# Editing a minibinder against a SpoU-type methyltransferase domain protein

The target is a tRNA/rRNA methyltransferase SpoU type domain-containing protein from Myxococcia.

Target sequence: MCFCSQNWLHLILDKPRIIANIAAIARLTTGLQISLHICGPLIFENNDKTKWRASLDYLQHTCIHFHQNIFRCLHVLEKKPWIIEIGSLSTIWESSFQIGDCLILGPEIGHISPQIMQKLSYRKLSIPQPGPIRSLNLAQCASIVTFEAIRQIYNSHTFLP

Starting binder: MSSRLKVVEYDDDDDEEFARQVLRFVKLFLAFVGDTSEDSQELLERLRREVAERRARREARQQ

In silico complex, binder last:
Amino acid sequence: MCFCSQNWLHLILDKPRIIANIAAIARLTTGLQISLHICGPLIFENNDKTKWRASLDYLQHTCIHFHQNIFRCLHVLEKKPWIIEIGSLSTIWESSFQIGDCLILGPEIGHISPQIMQKLSYRKLSIPQPGPIRSLNLAQCASIVTFEAIRQIYNSHTFLP
Amino acid sequence: MSSRLKVVEYDDDDDEEFARQVLRFVKLFLAFVGDTSEDSQELLERLRREVAERRARREARQQ
């Protein structure tokens, strides 16, 4: 396995199902110079209603890492990750994100393994969501949590080129 | 210079089935974003070879 050694944050998608969400997230991670990890099993919703219409010039810089499962991913990264989960008592604003941290987002359908959830019980964070809907879109969650991590790290370090 | 997906790395413990899943993902992803570039076709060719290599190694171990 190989990933970009200059990435300052790791975003982990566990069993993502929707190509459109992954495409939006890949653009985000490329633009922010963070690593993108996708954990299997890889079973995608075969919904190809809308083709992407944005510029593709970011793809020359895009690196995607695939892992057979989330356990293999976490073993390789050797960092204790944060889990982003709805309803956690602690919010992303109460965290202390640091360079090299790993952030786990669960699948659009289903759940992260109970074994992982129990092992990381004190590392769960929620996005504050006062409105009446159950959850935000996966790509929206990725954008929100990565930018909170950037805000915290930027205030503590200089990482502008 | 290109706007093509440059690097796909994966950790699958030499698993043919997972390599096939990755190949399928990359095909769907490239189709969704509309990337038909030469570099992206080379990536697909590399991934096809990786599937074939894993298949060959699995079959050799079964003998």
């Amino acid at each position: 396995m190989c990933f970009c050694s200059q990435n300052w944050l790791h975003l982990i998608l566990d069993k993502p199902r929707i190509i459109a969400n992954i495409a939006a997230i890949a653009r985000l991670t490329t633009g922010l110079q963070i690593s993108l990890h996708i954990c299997g099993p890889l079973i995608f919703e075969n919904n190809d209603k809308t083709k992407w219409r944005a510029s593709l010039d970011y793809l020359q810089h895009t690196c995607i890492h695939f892992h057979q499962n989330i356990f293999r991913c976490l073993h390789v990264l050797e960092k204790k990750p944060w889990i982003i989960e709805i309803g956690s008592l602690s919010t992303i604003w109460e965290s202390s994100f640091q360079i090299g941290d790993c952030l786990i987002l669960g699948p659009e359908i289903g759940h992260i393994s109970p074994q992982i959830m129990q092992k990381l019980s004190y590392r769960k964070l929620s996005i504050p969501q006062p409105g009446p809907i159950r959850s935000l879109n996966l790509a929206q969650c990725a954008s929100i949590v990565t930018f909170e991590a950037i805000r915290q790290i930027y205030n503590s370090h200089t990482f502008l080129p | 210079m290109s706007s093509r997906l440059k690097v796909v790395e994966y950790d699958d413990d030499d698993d043919e089935e997972f390599a096939r899943q990755v190949l399928r993902f990359v095909k769907l992803f490239l189709a969704f974003v509309g990337d038909t570039s030469e570099d992206s076709q080379e990536l697909l060719e590399r991934l096809r070879r990786e599937v074939a290599e894993r298949r060959a190694r699995r079959e050799a171990r079964q003998q």

All structures and binding effects here were predicted from computer-modelled interfaces, not measured.

1. The first design was Tyr10Gln/Gly34Ile. The binder's Tyr10, in its strand, only grazed target Phe66, and its loop residue Gly34 grazed target Leu56. In complex with the target, this variant was predicted to have much lower affinity, and the starting binder remained the parent sequence. No reliable pose emerged. Such light contacts do not explain the loss, though a branched isoleucine may have strained a loop that needed glycine's flexibility.

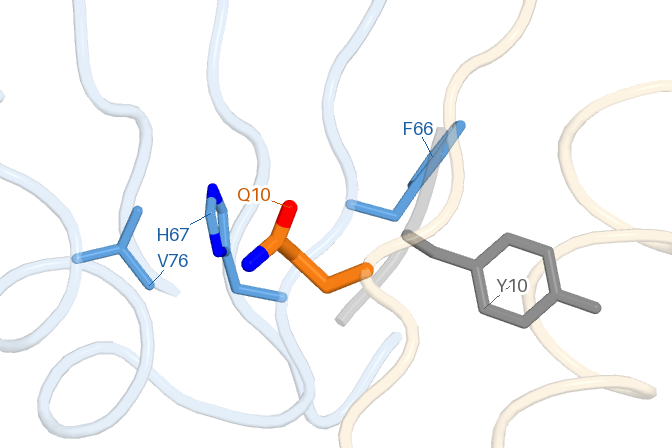
Tyr10Gln near target Phe66, His67 and Val76, with the old side chain gray, the new one orange and target residues blue. These views use one predicted model apiece and draw its polar contacts as dashes; the text follows the consensus of the predictions, so the two can differ.

2. Lys6Asp/Phe18Trp changed a strand lysine that brushed target Gln60 and Thr62, and a first-helix phenylalanine that rested against target Leu42, Phe66, His67 and Gln68. The pair weakened predicted binding and was dropped. Asp6 formed backbone hydrogen bonds with target Thr62 and Ile64, and Trp18 added target Gly40 to the old contacts. However, binder Asp11 lost its links to target Gln68 and Arg72, so the larger ring may have displaced the nearby loop.

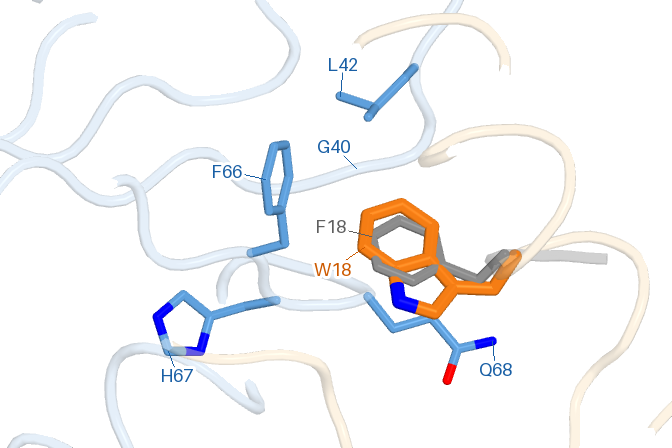
Phe18Trp among target Gly40, Leu42, Phe66, His67 and Gln68.

3. In Arg4Gly/Phe25Trp/Phe32Arg, the original loop arginine barely reached target Leu59 and Gln60. On the first helix, Phe25 lay against target Ile19, Ile22, Ile38, Phe44, Ile64 and Phe66, while Phe32 met target Ile19, Ala20, Ala23 and Trp52. The computed binding call was a large loss, and the parent sequence stood. The complex had no dependable pose. Putting a charge on Phe32's nonpolar patch was a plausible cause, but the edits could not be separated.

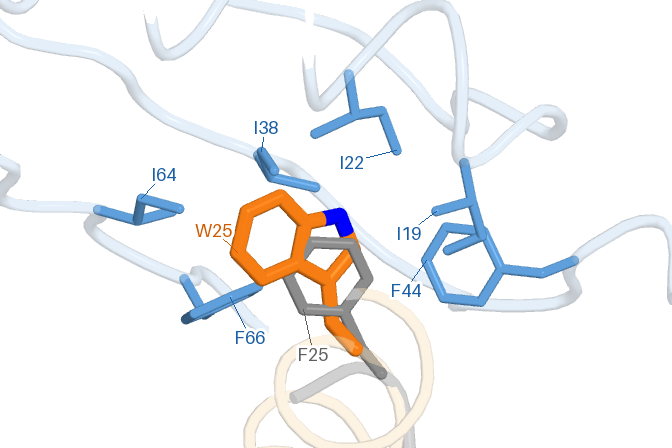
Phe25Trp, laid onto the parent sequence's pose, with target Ile19, Ile22, Ile38, Phe44, Ile64 and Phe66.

4. Lys6Arg/Phe18Tyr revisited the lysine beside target Thr62 and the ring against target Leu42 and Phe66 through Gln68. Introducing these edits sharply decreased predicted affinity, and neither was kept. Arg6 leaned on target Cys63. Tyr18 hydrogen-bonded to the backbone of target His67 but left Leu42, and the binder lost backbone bonds to target Phe66 and Gln68. Satisfying the new hydroxyl may have pulled the ring out of place.

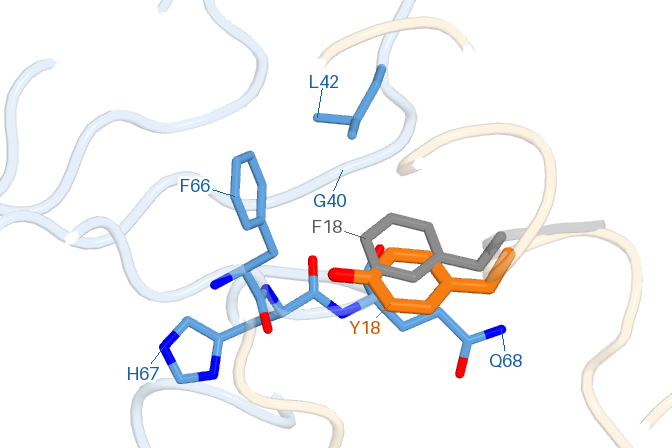
Phe18Tyr with target Gly40, Leu42, Phe66, His67 and Gln68.

5. Val8Phe/Phe25Leu altered a strand valine that skimmed target Ile64, along with the ring in the target's hydrophobic patch around Ile22 and Phe66. Checked in silico, it looked like a downgrade and was set aside. Phe8 packed against target Ile64 and Phe66, but Leu25 retained only target Phe44 and Phe66. Leucine was probably too small for the patch, and a ring supplied from the strand apparently did not compensate.

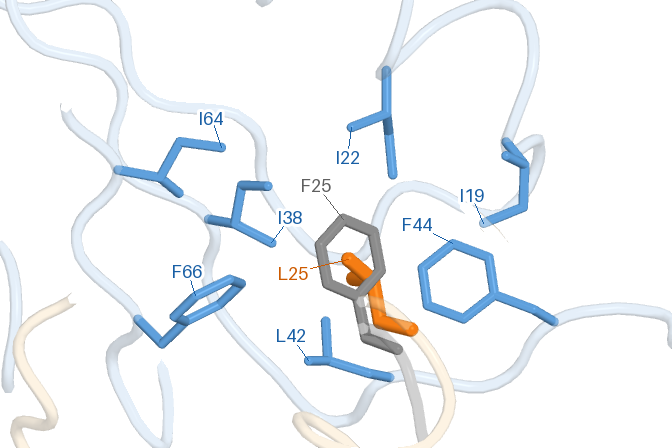
Phe25Leu with target Ile19, Ile22, Ile38, Leu42, Phe44, Ile64 and Phe66.

6. Lys6Arg/Val22Thr replaced the lysine near target Gln60 and Thr62 and a first-helix valine that sat against target Phe66. Placed in the parent sequence, the pair seemed strongly unfavorable to predicted binding and was discarded. It gave no trustworthy pose. Threonine would put a hydroxyl against an aromatic ring and suits helices poorly, but Lys6Arg, shared with design 4, could also have been responsible.

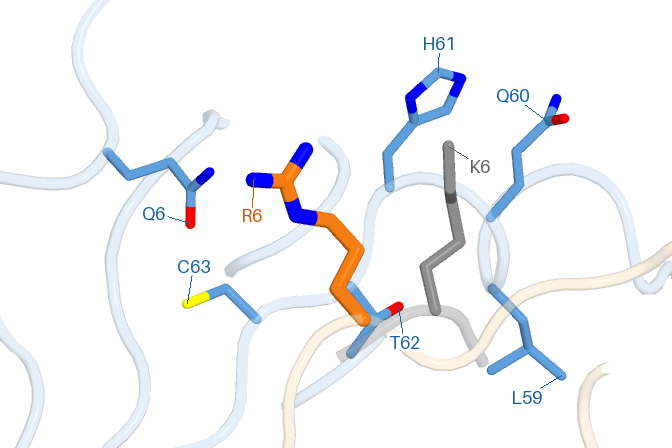
Lys6Arg near target Gln6, Leu59, Gln60, His61, Thr62 and Cys63.

7. Next came Ser2Pro/Asp11Ala/Val26Ala. Ser2 grazed target Gln60, and the helix residue Val26 had no stable target contact. Asp11, in the loop after the strand, made backbone hydrogen bonds with target Phe66 and Gln68 and a salt bridge with target Arg72. The variant was predicted to enhance affinity and became the parent sequence. Pro2 and Ala26 made no lasting contact, and Ala11 only brushed target Gln68. The backbone bond to target Phe66 passed from binder Glu9 to Val8, while binder Tyr10 packed against and hydrogen-bonded to target His65. The strand seems to have settled into a better alignment, though no single edit could be credited.

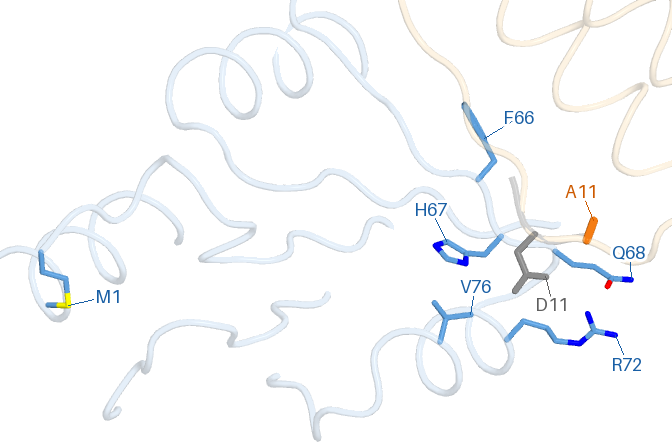
Asp11Ala with target Met1, Phe66, His67, Gln68, Arg72 and Val76.

8. Met1Ser/Phe25Trp changed the binder's first residue, which had no regular partner, and the ring touching target Ile19, Ile22, Phe44, Ile64 and Phe66. The edits strengthened modelled binding, and both were carried into the new parent sequence. Ser1 hydrogen-bonded to target Gln60, and binder Leu5 gained a backbone bond to target Leu59. Trp25 kept the old partners except Ile19. Its broader ring may have filled the patch better, and tryptophan here was evidently not enough by itself to spoil a design, despite design 3.

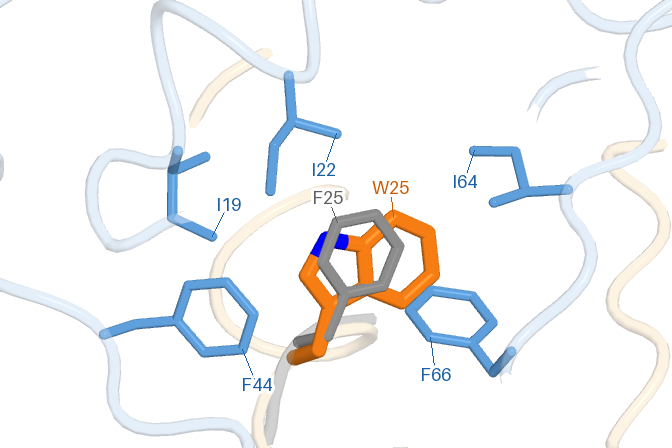
Phe25Trp with target Ile19, Ile22, Phe44, Ile64 and Phe66.

9. The following design was Lys6Ala/Asp12Leu. By now, Lys6 made backbone bonds with target Thr62 and Ile64 and packed against target Cys63, while the loop's Asp12 formed a salt bridge with target Arg72. The predicted call was a large loss, so the parent sequence stayed. Ala6 kept only the Thr62 bond, Leu12 found no steady partner, and binder Tyr10 lost hydrogen bonds to target His65 and Phe66. Binder Asp13 took over the salt bridge, which suggests that the loop shifted at the expense of strand pairing.

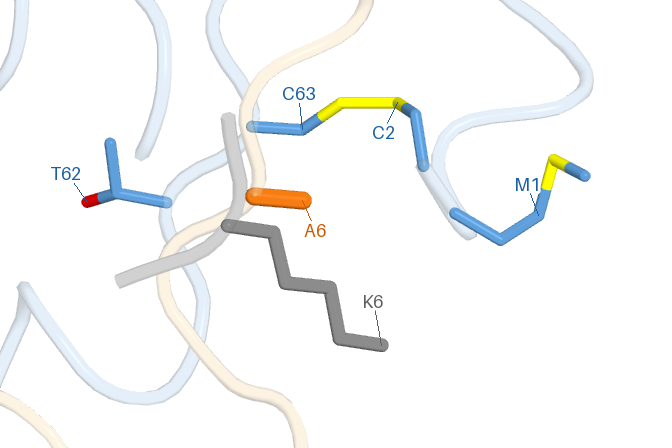
Lys6Ala with target Met1, Cys2, Thr62 and Cys63.

10. Val8Ile/Asp12Glu/Leu44Ile involved the valine whose backbone paired with target Ile64 and Phe66, the aspartate bridging to target Arg72, and a second-helix leucine without steady target contact. These edits left predicted affinity about unchanged and were not adopted. Ile8 kept the backbone bonds and added target Cys63, Glu12 kept the salt bridge, and Ile44 stayed uninvolved. Each edit preserved the original chemistry, which probably explains the tolerance.

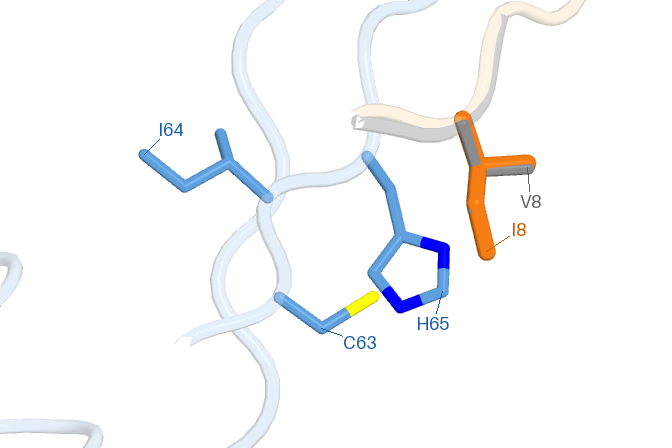
Val8Ile beside target Cys63, Ile64 and His65.

11. Arg4Gly/Phe32Arg removed an arginine that skimmed target Leu59, Gln60 and Thr62, and a ring nestled among target Ile19, Ala20, Ala23, Thr50, Lys51 and Trp52. In silico, this looked like a major downgrade, and it was rejected. No convincing pose formed. Arginine at position 32 would trade aromatic packing for a positive charge near target Lys51, making it the likelier cause, although glycine could also have loosened the N-terminal loop.

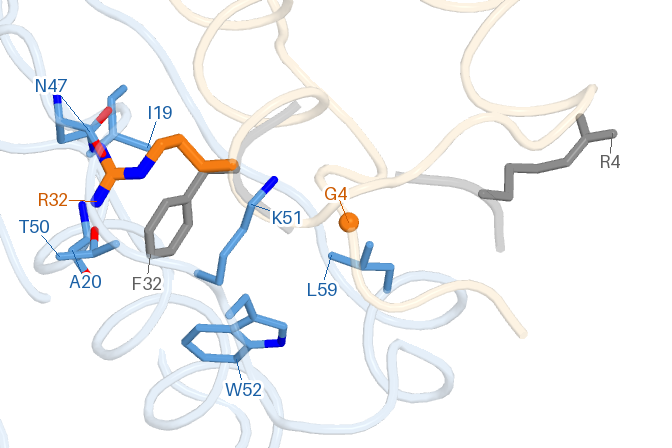
Phe32Arg and Arg4Gly, laid onto the parent sequence's pose, with target Ile19, Ala20, Asn47, Thr50, Lys51, Trp52 and Leu59.

12. In Ser1Leu/Asp15Lys/Leu28Asn, the outgoing Ser1 and Asp15 hydrogen-bonded to target Gln60 and Gln68, respectively, and the helix's Leu28 rested on target Ile19. The combination seemed unfavorable to computed binding, and the parent sequence was retained. Both hydrogen bonds disappeared. Asn28 touched target Ile19 and Phe44, but binder Phe29 lost target Ile19. Reversing the loop's charge or placing an amide against nonpolar side chains could each have contributed.

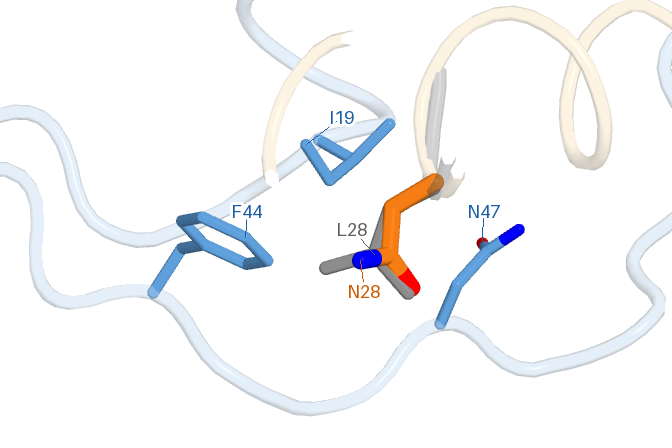
Leu28Asn near target Ile19, Phe44 and Asn47.

13. Glu9Met/Leu28Met swapped a strand glutamate that barely met target Phe66 and the leucine on target Ile19. The variant was predicted to be affinity-neutral and was not carried forward. Met9 remained peripheral, while Met28 touched both Ile19 and Phe44 of the target. Asparagine had reached the same partners, so extra contact with Phe44 did not appear to bring a benefit by itself. Methionine probably just stood in for leucine's hydrophobic bulk.

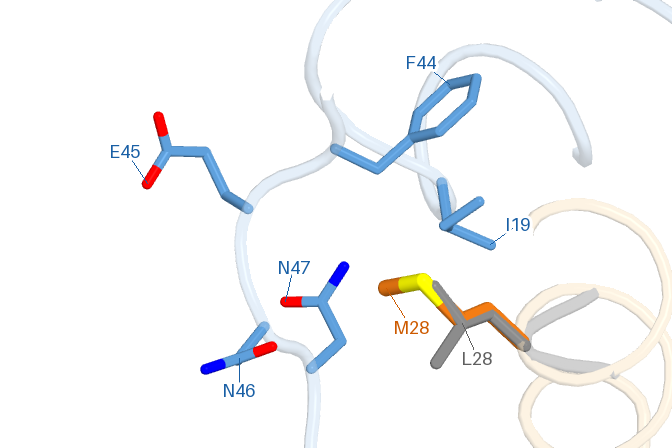
Leu28Met with target Ile19, Phe44, Glu45, Asn46 and Asn47.

14. Val8Ile/Asp12Glu again changed the valine paired with target Ile64 and Phe66 and the aspartate facing target Arg72, now leaving binder Leu44 alone. Modelled binding was essentially unchanged, as was the parent sequence. The backbone bonds and salt bridge survived, and Ile8 again reached target Cys63. As in design 10, binder Ser1 lost its bond to target Gln60 at no evident cost, suggesting that this bond mattered little.

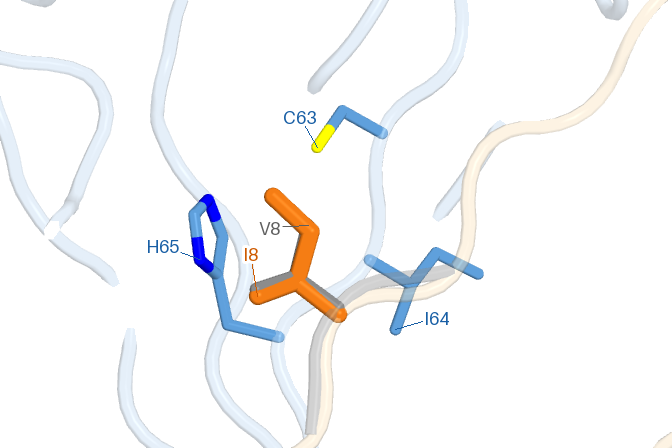
Val8Ile with target Cys63, Ile64 and His65.

15. Arg4Gly/Thr36Asp edited the arginine lightly touching target Leu59, Gln60 and Thr62, plus a loop threonine with no consistent target contact. The computed call was no real change, and the edits were left behind. Gly4 grazed the same residues, and Asp36 found no steady partner. The apparent tolerance of Arg4Gly pointed to Phe32Arg as the main problem in designs 3 and 11.

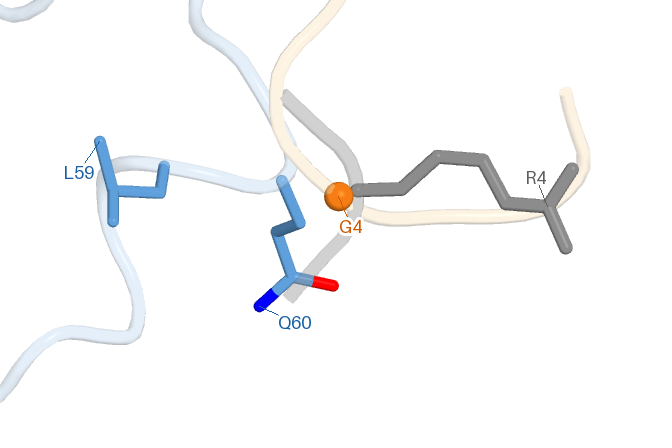
Arg4Gly near target Leu59 and Gln60.

16. Val8Gln/Ala11Lys/Asp35Met touched three sites. Val8 paired with target Ile64 and Phe66, Ala11 packed against target Gln68 with a backbone hydrogen bond to target Arg72, and the loop's Asp35 lay on target Leu56. Introducing the edits greatly decreased predicted affinity, so none was kept. Gln8 preserved the backbone bonds and met target His65, but Lys11 and Met35 made only glancing contacts. Binder Tyr10 lost its hold on target Gln68 and Val76. A lysine beside the target's positive Arg72 may have pushed this end of the strand away.

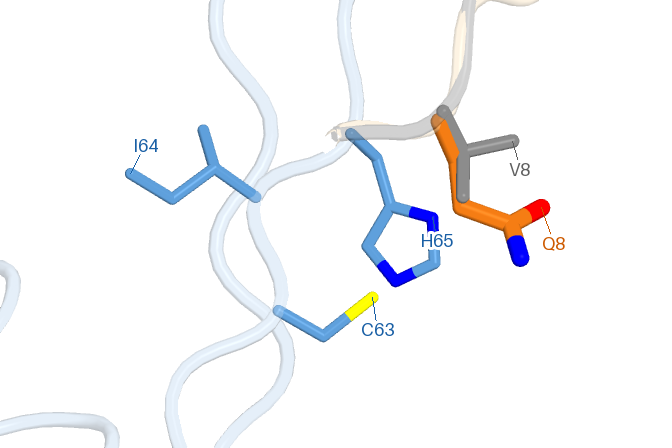
Val8Gln beside target Cys63, Ile64 and His65.

17. Ala11Gln/Asp12Asn replaced the alanine tucked against target Gln68 and Arg72 and the aspartate salt-bridged to that arginine. Checked computationally, the pair looked like a downgrade, and the parent sequence held. Both new amides barely reached target Arg72. Asparagine has roughly aspartate's shape without its charge, so the missing salt bridge was a likely factor, although glutamine may also have crowded alanine's spot.

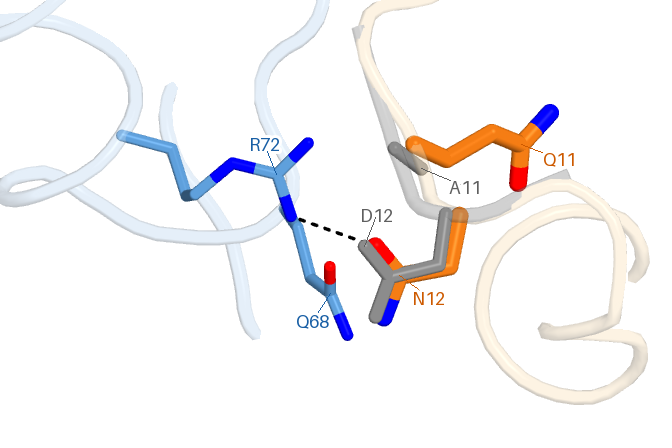
Asp12Asn and Ala11Gln with target Gln68 and Arg72.

18. Phe18Ala/Gln21Arg/Phe32Arg changed three first-helix residues. Phe18 lay against target Leu42 and Phe66 through Gln68, Gln21 packed on target Leu42 and hydrogen-bonded to its backbone, and Phe32 occupied the patch around target Ile19 and Trp52. The set seemed highly unfavorable to predicted binding and was not retained. No credible pose remained, probably because the helix had lost aromatic anchors at both ends of its binding face.

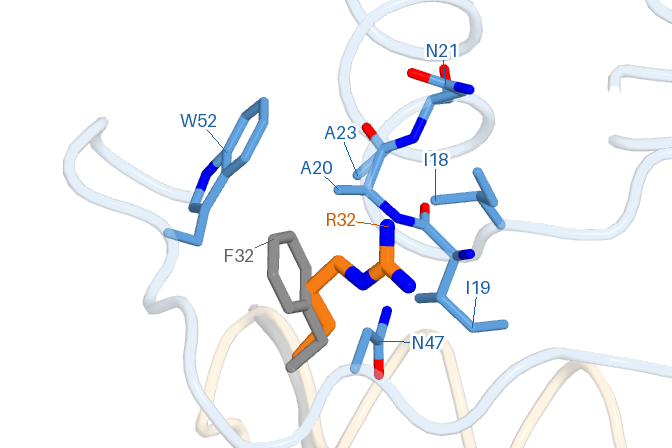
Phe32Arg, laid onto the parent sequence's pose, with target Ile18, Ile19, Ala20, Asn21, Ala23, Asn47 and Trp52.

The best binder overall was design 8, carrying Met1Ser/Ser2Pro/Asp11Ala/Phe25Trp/Val26Ala. It had a confidently modelled interface and was predicted to bind far better than the starting binder.

Final binder: SPSRLKVVEYADDDDEEFARQVLRWAKLFLAFVGDTSEDSQELLERLRREVAERRARREARQQ

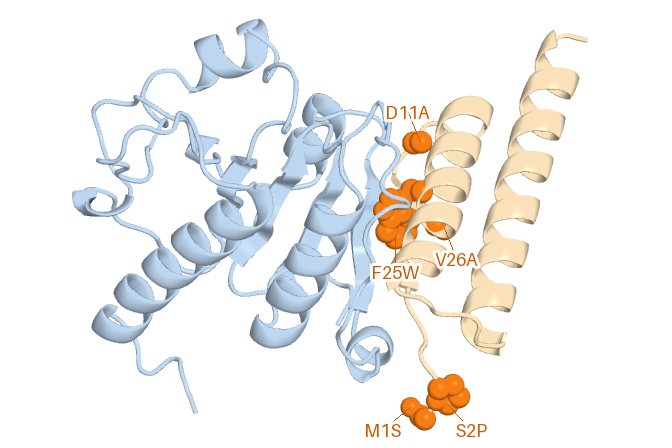
The whole final complex, with the target pale blue, the binder pale orange and side chains that differ from the start as orange spheres.

The predictions favor a binder that pairs a strand with the target's Thr62 to His67 strand and lays a hydrophobic helix alongside it. Binder positions 6, 8 and 10 supply the main backbone bonds. Lysine is the safest choice at 6, valine or isoleucine fits at 8, and Tyr10 adds contacts with target His65, His67 and Val76. In the following loop, the models favor a small residue at 11, aspartate or glutamate at 12 for target Arg72, and aspartate at 15 for target Gln68.

On the helix, they favor phenylalanine at 18, valine at 22 against target Phe66, a large aromatic at 25, and leucine or methionine at 28. Phe29 and Phe32 cover the target's Ile19 and Ala23, with Phe32 also reaching target Trp52. Binder positions 4, 9, 36 and 44 appear more forgiving.

The clearest thing to avoid is arginine at 32. Designs that shrank the ring at 25, changed the ring at 18, put lysine at 11 or 15, or removed the acid at 12 were also predicted to bind less well. Every edit came with others, so these preferences remain inferences.